A face built mostly from β-strands poses an awkward chemical problem: a binder must cover exposed hydrophobic side chains without stranding the polar groups among them. Here the face belonged to a putative nickel-responsive regulator from Archaea, and the binder was a helical, 66-residue miniprotein.

Target sequence: MEQELMRIGVSLPEKLLSRFDEIISQRGYSSRSEGIRDAIRNYIIHYEWMSDVEGERVGVITIVYSHHQRGLVDSLTDIQHEFGSIINSSLHVHLDKDNCLEVVILRGEGKDVRRAAERMMALKGVKHVKLTTTSVGAEL

Starting binder: QSYLERVKRRLKEKYLPGNKENQIIFDIAFDQIKDFLKALGFSKEELEKKLIEIMEMVGKKLKANQ

In silico complex, binder last:
Amino acid sequence: MEQELMRIGVSLPEKLLSRFDEIISQRGYSSRSEGIRDAIRNYIIHYEWMSDVEGERVGVITIVYSHHQRGLVDSLTDIQHEFGSIINSSLHVHLDKDNCLEVVILRGEGKDVRRAAERMMALKGVKHVKLTTTSVGAEL
Amino acid sequence: QSYLERVKRRLKEKYLPGNKENQIIFDIAFDQIKDFLKALGFSKEELEKKLIEIMEMVGKKLKANQ
């Protein structure tokens, strides 16, 4: 699908722009414009999650936790069973002798996606948890 | 850096050609897992090896559920 592009001018602090350029070069962007477009797209996606979870959403939940947390795997399994209608896929990985990674991919009503994520984030003993959502099929 | 971006692109073409939604999901997972491996203290070489291994599994999972 072709998109019309608009040209804009912006003024940015030197340190901020230099750090941004460094990062987008490390990430393999072909131009500053490409990096800025992705940054704006990601900002919009994040803001829509914070402002309104109505409608169809896709969510990627990643969780790092200790092998030694008794009952945590069972609790994660119970949550995934409760929300089974919105779970597209899940993956369990042993990262090292102490750490597990769980990757859960959700598709469904945004309220249900958020509720599942909140249940997982409320579990005791998780080391890291992050949810990222996006609108299905939207082009930005 | 550019190595990981080339790997990301290669894996998306291998497992998810033509599936824009799954490619977006793949990108999200890739970045989240990379950040967690960094936070856990994986060295650059171990991070790249583990991240590729995990993202192979993610790609296969997404492909199987298309």

All structures and changes in binding were a model's predictions, not measurements. Each step altered the working design, the best so far, and was compared with it. Substituted residues belong to the binder, and the partners they touch belong to the target.

## Step 1

In p.Glu5Met + p.Ile28Val, helix 1's Glu5 had grazed target Arg27, while helix 2's Ile28 lay against Val60 and Thr132. The variant scored level with the working design and was not kept. Met5 found no steady partner, but Val28 retained both, suggesting that a smaller branched side chain sufficed.

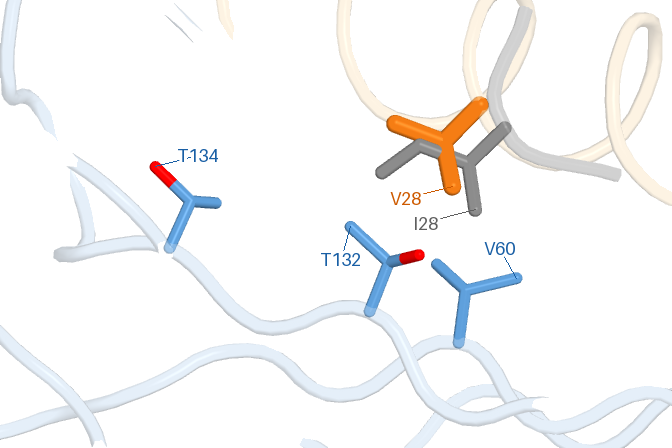
p.Ile28Val beside target Val60 and Thr132, with the old side chain gray, the new orange and target residues blue. Each close-up shows one of several predicted models, with close polar atoms joined by dashes; some don't hold up in repeat predictions, and the text doesn't count them.

## Step 2

Next came p.Ile33Leu + p.Ile54Arg + p.Val58Pro. Ile33 had touched target Leu101; on helix 3, Ile54 had covered Val93 and Leu101, and Val58 had brushed Leu91. The result scored far below the working design. No reliable binding arrangement emerged, plausibly because arginine brought charge into a hydrophobic patch or proline disrupted the helix.

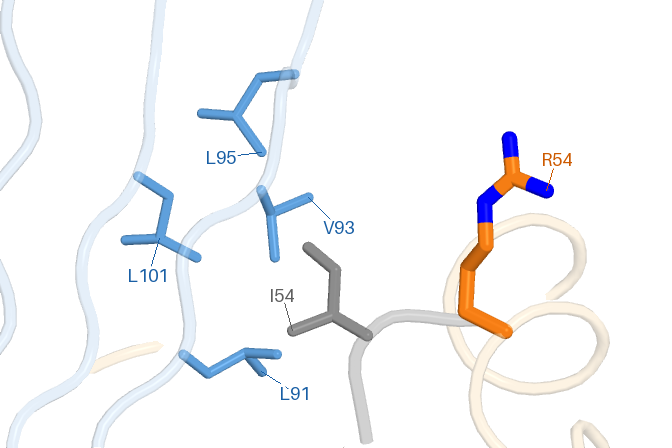
p.Ile54Arg, overlaid on the earlier pose, near target Val93 and Leu101.

## Step 3

Before p.Phe42Met + p.Lys50His, the loop residue Phe42 had skimmed target Leu95 and Asp96, and Lys50 had rested on Leu95, hydrogen-bonding to its backbone. The pair scored below the working design. Met42 lacked lasting contacts and His50 hardly reached Leu95; either change could have been responsible.

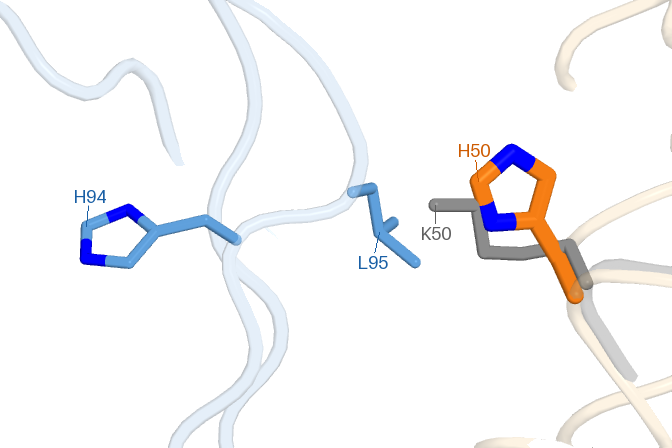
p.Lys50His near target His94 and Leu95.

## Step 4

In p.Glu5Lys + p.Gln32Glu + p.Phe42Met, two peripheral residues changed alongside Gln32, which had hydrogen-bonded to target Thr62, Thr132 and the Val60 backbone. This variant fell far below the working design. Lys5 and Met42 had no stable partners, and Glu32 kept only its Thr132 bond and Lys130 packing. Glutamate lacks the amide's hydrogen-bond donor, a likely contributor.

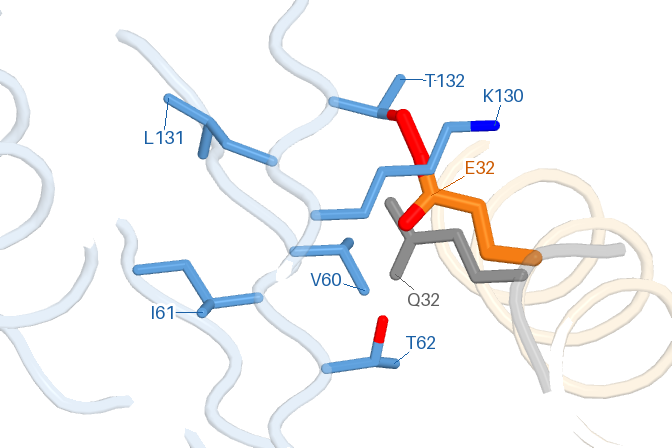
p.Gln32Glu among target Val60, Thr62, Lys130 and Thr132.

## Step 5

The substitutions p.Ile33Val + p.Phe42Leu shrank the residue on target Leu101 and the ring near Leu95 and Asp96. They scored below the working design. Val33 still met Leu101, but Leu42 disengaged and binder Phe36 lost Thr62 and Val129, hinting that the ring helped position helix 2.

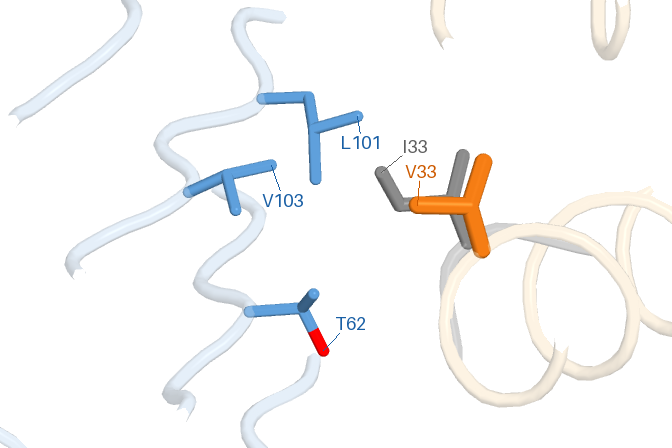
p.Ile33Val near target Thr62, Leu101 and Val103.

## Step 6

With p.Leu37Tyr + p.Met57Leu, the residues replaced had packed against target Leu95 and against Leu91 and Val93, respectively. The design scored far below the working one. Tyr37 retained Leu95, Leu57 lost Val93, and binder Gln32 lost its Thr62 bond. Extra bulk on one helix and less reach on the other may have unseated them.

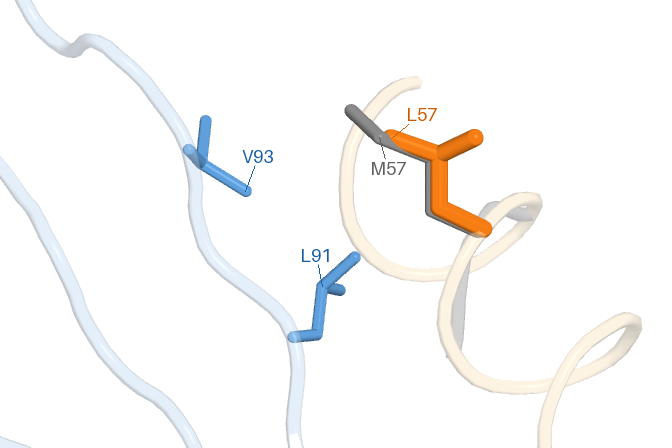
p.Met57Leu near target Leu91 and Val93, with the old binder overlaid on the new pose.

## Step 7

In p.Ile33Val + p.Ala39Leu, the Leu101 contact was shortened again, and helix 2's Ala39, scarcely touching target His128, was enlarged. The variant scored above the working design and replaced it. Val33 kept Leu101, while Leu39 now lay against His128. Since valine had also appeared in step 5, leucine's cover of the histidine ring was the likelier benefit.

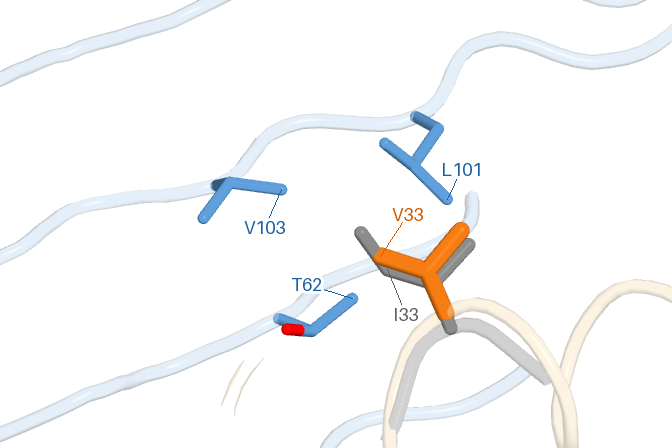
p.Ile33Val beside target Leu101 and Val103.

## Step 8

The combination p.Ile24Met + p.Phe42Gly + p.Leu62Gln replaced an unengaged isoleucine, the loop ring and helix 3's contact with target Ile105. It ended far below the working design. Met24 reached Thr134 and Gln62 still met Ile105, but Gly42 held nothing and binder Phe36 lost several partners. A floppier loop or an amide against isoleucine might explain this.

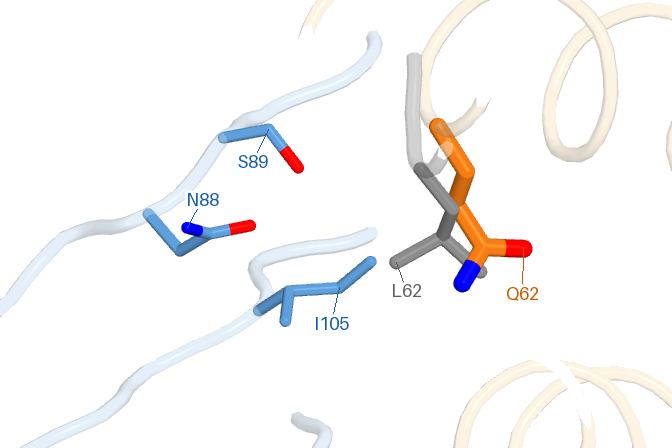
p.Leu62Gln near target Asn88, Ser89 and Ile105.

## Step 9

Before p.Glu21Pro + p.Phe36Tyr + p.Leu39Phe, Glu21 had formed a salt bridge with target Arg107, Phe36 had spanned Thr62, Val64 and His128 through Lys130, and Leu39 had covered His128. The trio scored far below the working design. Pro21 lost the bridge, Tyr36 left Thr62 and Lys130 for Leu95, and Phe39 disengaged. The added hydroxyl perhaps fitted poorly against the strands.

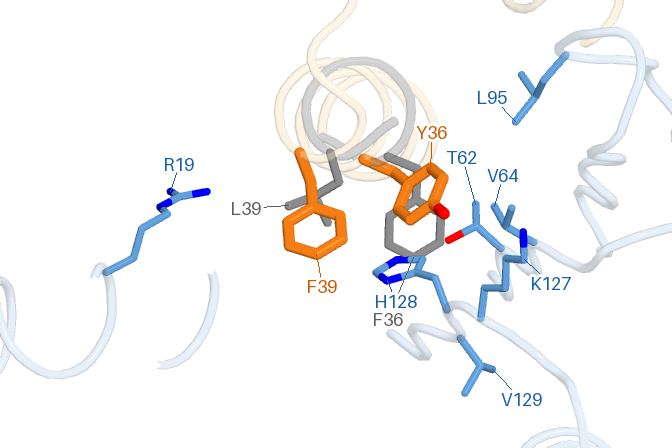
p.Phe36Tyr + p.Leu39Phe near target Thr62, Val64, Leu95 and His128.

## Step 10

In p.Glu21Asp + p.Leu40Lys + p.Phe42Leu, the Arg107 partner and loop ring changed together with Leu40, which had packed against target Val64 and Asn99. This too scored far below the working design. Asp21 preserved the salt bridge, but Lys40 only grazed Asn99 and Leu42 made no steady contact. Charge probably suited the surface around Val64 badly.

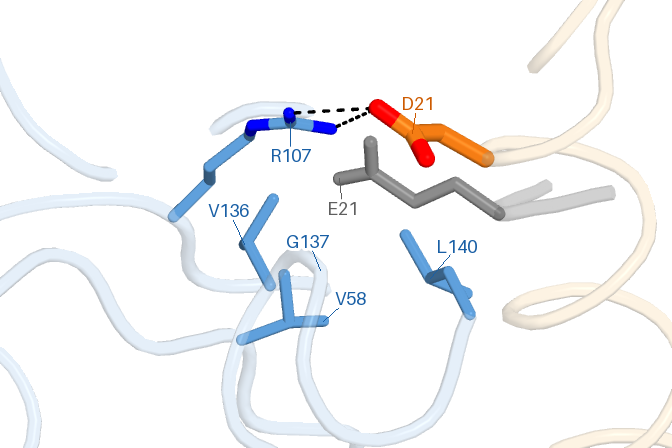
p.Glu21Asp near target Arg107 and Val136.

## Step 11

Three phenylalanines changed in p.Phe26Val + p.Phe36Gln + p.Phe42Tyr: the first had no partner, the second spanned the strands around target Thr62, and the third skimmed Leu95 and Asp96. Scoring above the working design, the variant took its place. Val26 stayed unengaged, Gln36 hydrogen-bonded to Thr62's side chain and backbone, and Tyr42 bonded to Asp96. Binder Gln32 also gained the Thr62 backbone. Satisfying these polar groups probably helped, though no substitution was isolated.

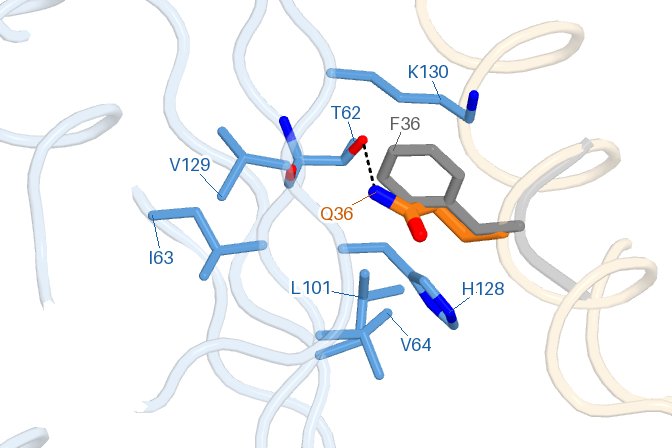
p.Phe36Gln near target Thr62, Val64 and Lys130, with the old binder overlaid on the new pose.

## Step 12

The set p.Glu21Asp + p.Ile28Lys + p.Leu39Phe altered contacts with target Arg107 and Val136, Val60 and Thr132, and His128, respectively. It scored about even, leaving the working design unchanged. Asp21 kept the bridge, Lys28 kept Thr132, and Phe39 met Lys127 and His128. This tolerance suggested that the accompanying substitutions had caused the declines in steps 9 and 10.

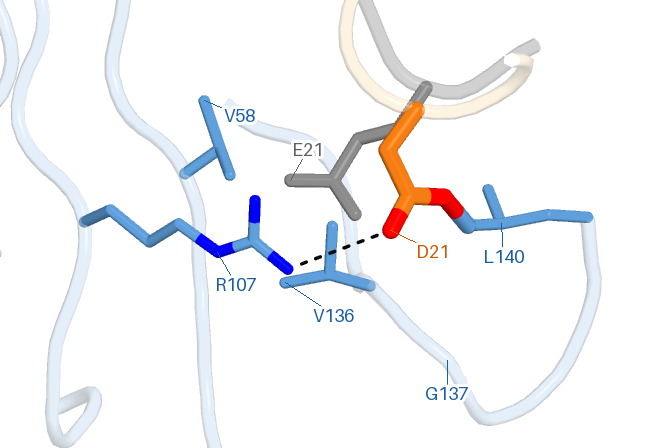
p.Glu21Asp beside target Val58, Arg107 and Val136.

## Step 13

Ahead of p.Asn22Glu + p.Leu40Asp + p.Lys61Thr, Asn22 had brushed target Arg107, Leu40 had covered Val64 and Asn99, and Lys61 had bonded to the Ser90 backbone. The outcome lay far below the working design. None of the replacements made firm contact, and both binder glutamines, 32 and 36, lost the Thr62 backbone. Charge at position 40 was again a suspect.

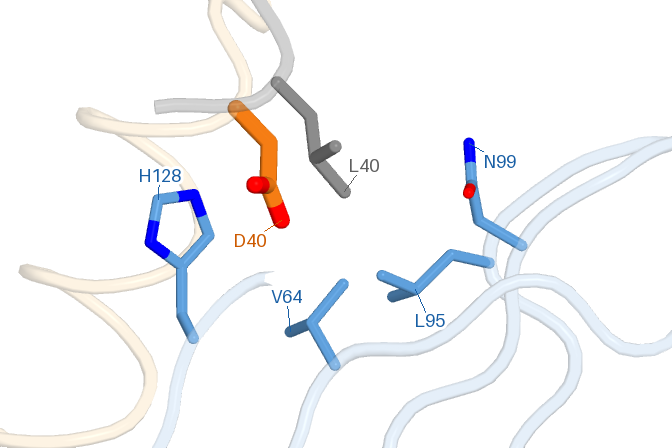
p.Leu40Asp near target Val64, Leu95, Asn99 and His128.

## Step 14

In p.Gln36Lys + p.Met57Gln, the original residues had bonded to target Thr62 and packed against Leu91 and Val93, respectively. The pair scored below the working design. Lys36 bonded to Thr62 and His128 but lost the backbone, and Gln57 lost Val93. Lysine cannot accept hydrogen bonds and glutamine is more polar than methionine, so both may have contributed.

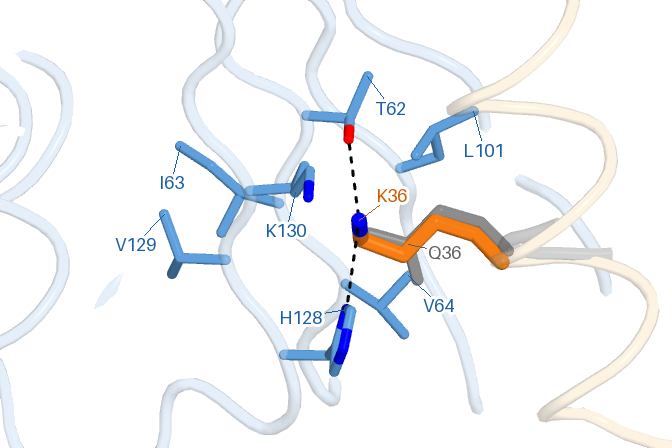
p.Gln36Lys among target Thr62, Val64 and His128.

## Step 15

The substitutions p.Ile24Met + p.Gln36Trp + p.Leu39Thr replaced residues now touching target Leu140, Thr62 and His128, respectively. Together they scored below the working design. Met24 moved to Thr134, Thr39 lost His128, and Trp36 packed broadly, bonding to Thr62's side chain but not its backbone. Bulk apparently did not compensate for those losses.

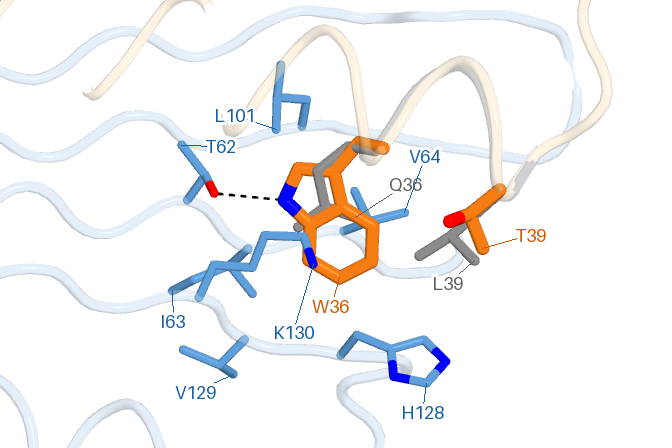
p.Gln36Trp + p.Leu39Thr near target Thr62, His128 and Lys130, with the old binder overlaid on the new pose.

## Step 16

Before p.Glu21Tyr + p.Lys61Arg + p.Asn65Gln, Glu21 had paired with target Arg107, Lys61 had bonded to Ser90, and Asn65 to Asn88 and Ser89. The variant scored on a par with the working design and was set aside. Tyr21 packed against target Val58 and Arg107, Arg61 retained its bond, and Gln65 made only glancing contact. Packing could apparently replace the salt bridge.

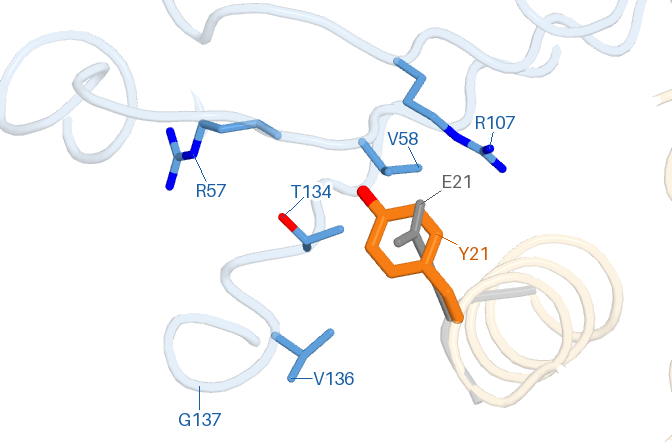
p.Glu21Tyr near target Val58, Arg107 and Val136.

## Step 17

In p.Tyr42Lys + p.Val58Trp, Tyr42 had bonded to target Asp96, while binder Val58 had lightly touched Leu91, Val103 and Ile105. The design scored far below the working one. Lys42 formed a salt bridge with Asp96, and Trp58 pressed on all three hydrophobic residues and bonded to Ser89. However, binder Ile54 lost Leu101 and Leu62 lost Ile105, suggesting that the indole wedged helix 3 away.

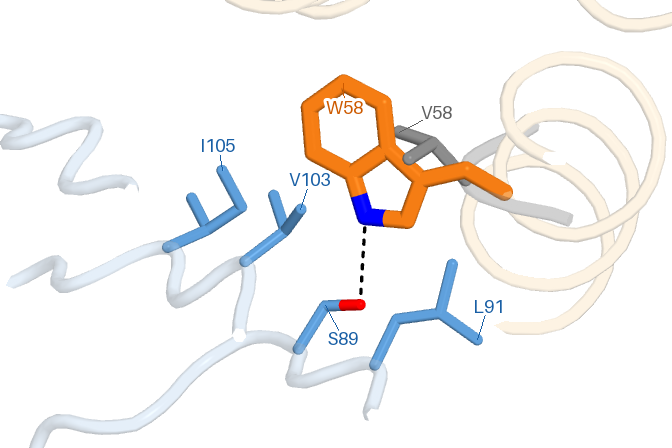
p.Val58Trp among target Ser89, Leu91, Val103 and Ile105.

## Step 18

The pair p.Asp35Leu + p.Lys50Leu replaced a contact with target Lys130 and a bond to the Leu95 backbone. It scored much like the working design and was not adopted. Neither leucine found a steady partner, so both contacts seemed dispensable, although new backbone bonds from binder Gln32 may have compensated.

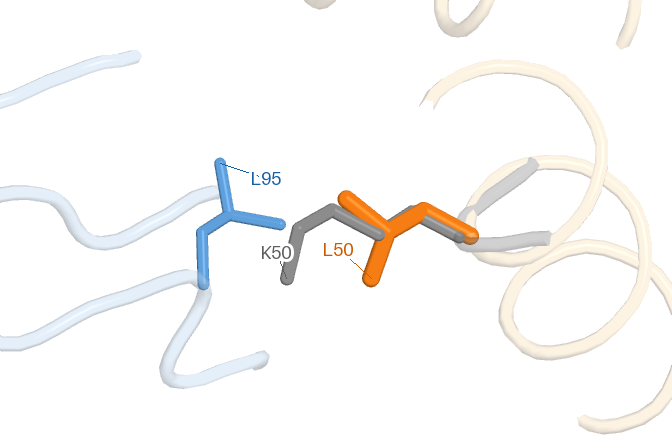
p.Lys50Leu near target Leu95.

## What the target favored

The best design came from step 11 and scored far above the start, with a confidently predicted interface. It carried p.Phe26Val + p.Ile33Val + p.Phe36Gln + p.Ala39Leu + p.Phe42Tyr.

Final binder: QSYLERVKRRLKEKYLPGNKENQIIVDIAFDQVKDQLKLLGYSKEELEKKLIEIMEMVGKKLKANQ

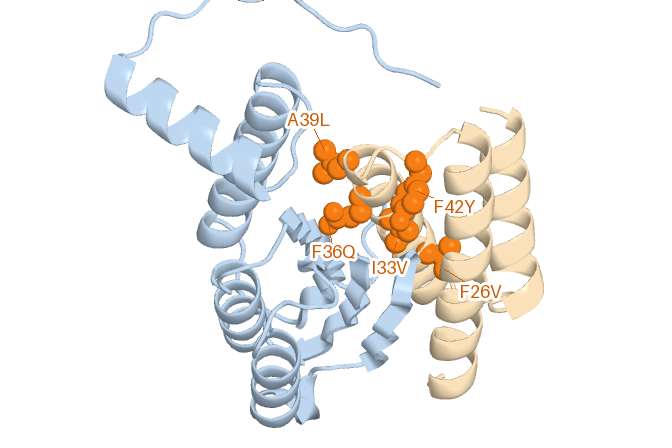
The final complex, with the target pale blue, the binder pale orange and side chains differing from the start as orange spheres.

Although substitutions were always tested in groups, the predictions favored a polar center with hydrophobic flanks. On helix 2, they favored glutamines at binder positions 32 and 36, bonding to the strand bearing target Val60 and Thr62, with leucines at 39 and 40 covering His128 and Val64. The loop did best with an aromatic residue at 42, particularly tyrosine reaching Asp96. On helix 3, Ile54, Met57, Val58 and Leu62 suited the hydrophobic patch around target Leu91, Val93, Leu101 and Ile105.

Binder positions 21, 28, 35, 50 and 65 appeared more permissive. The predictions argued against charge at 32, 36, 40 or 54, losing the ring at 42, replacing methionine at 57, bulky rings at 37 or 58, and proline within helix 3.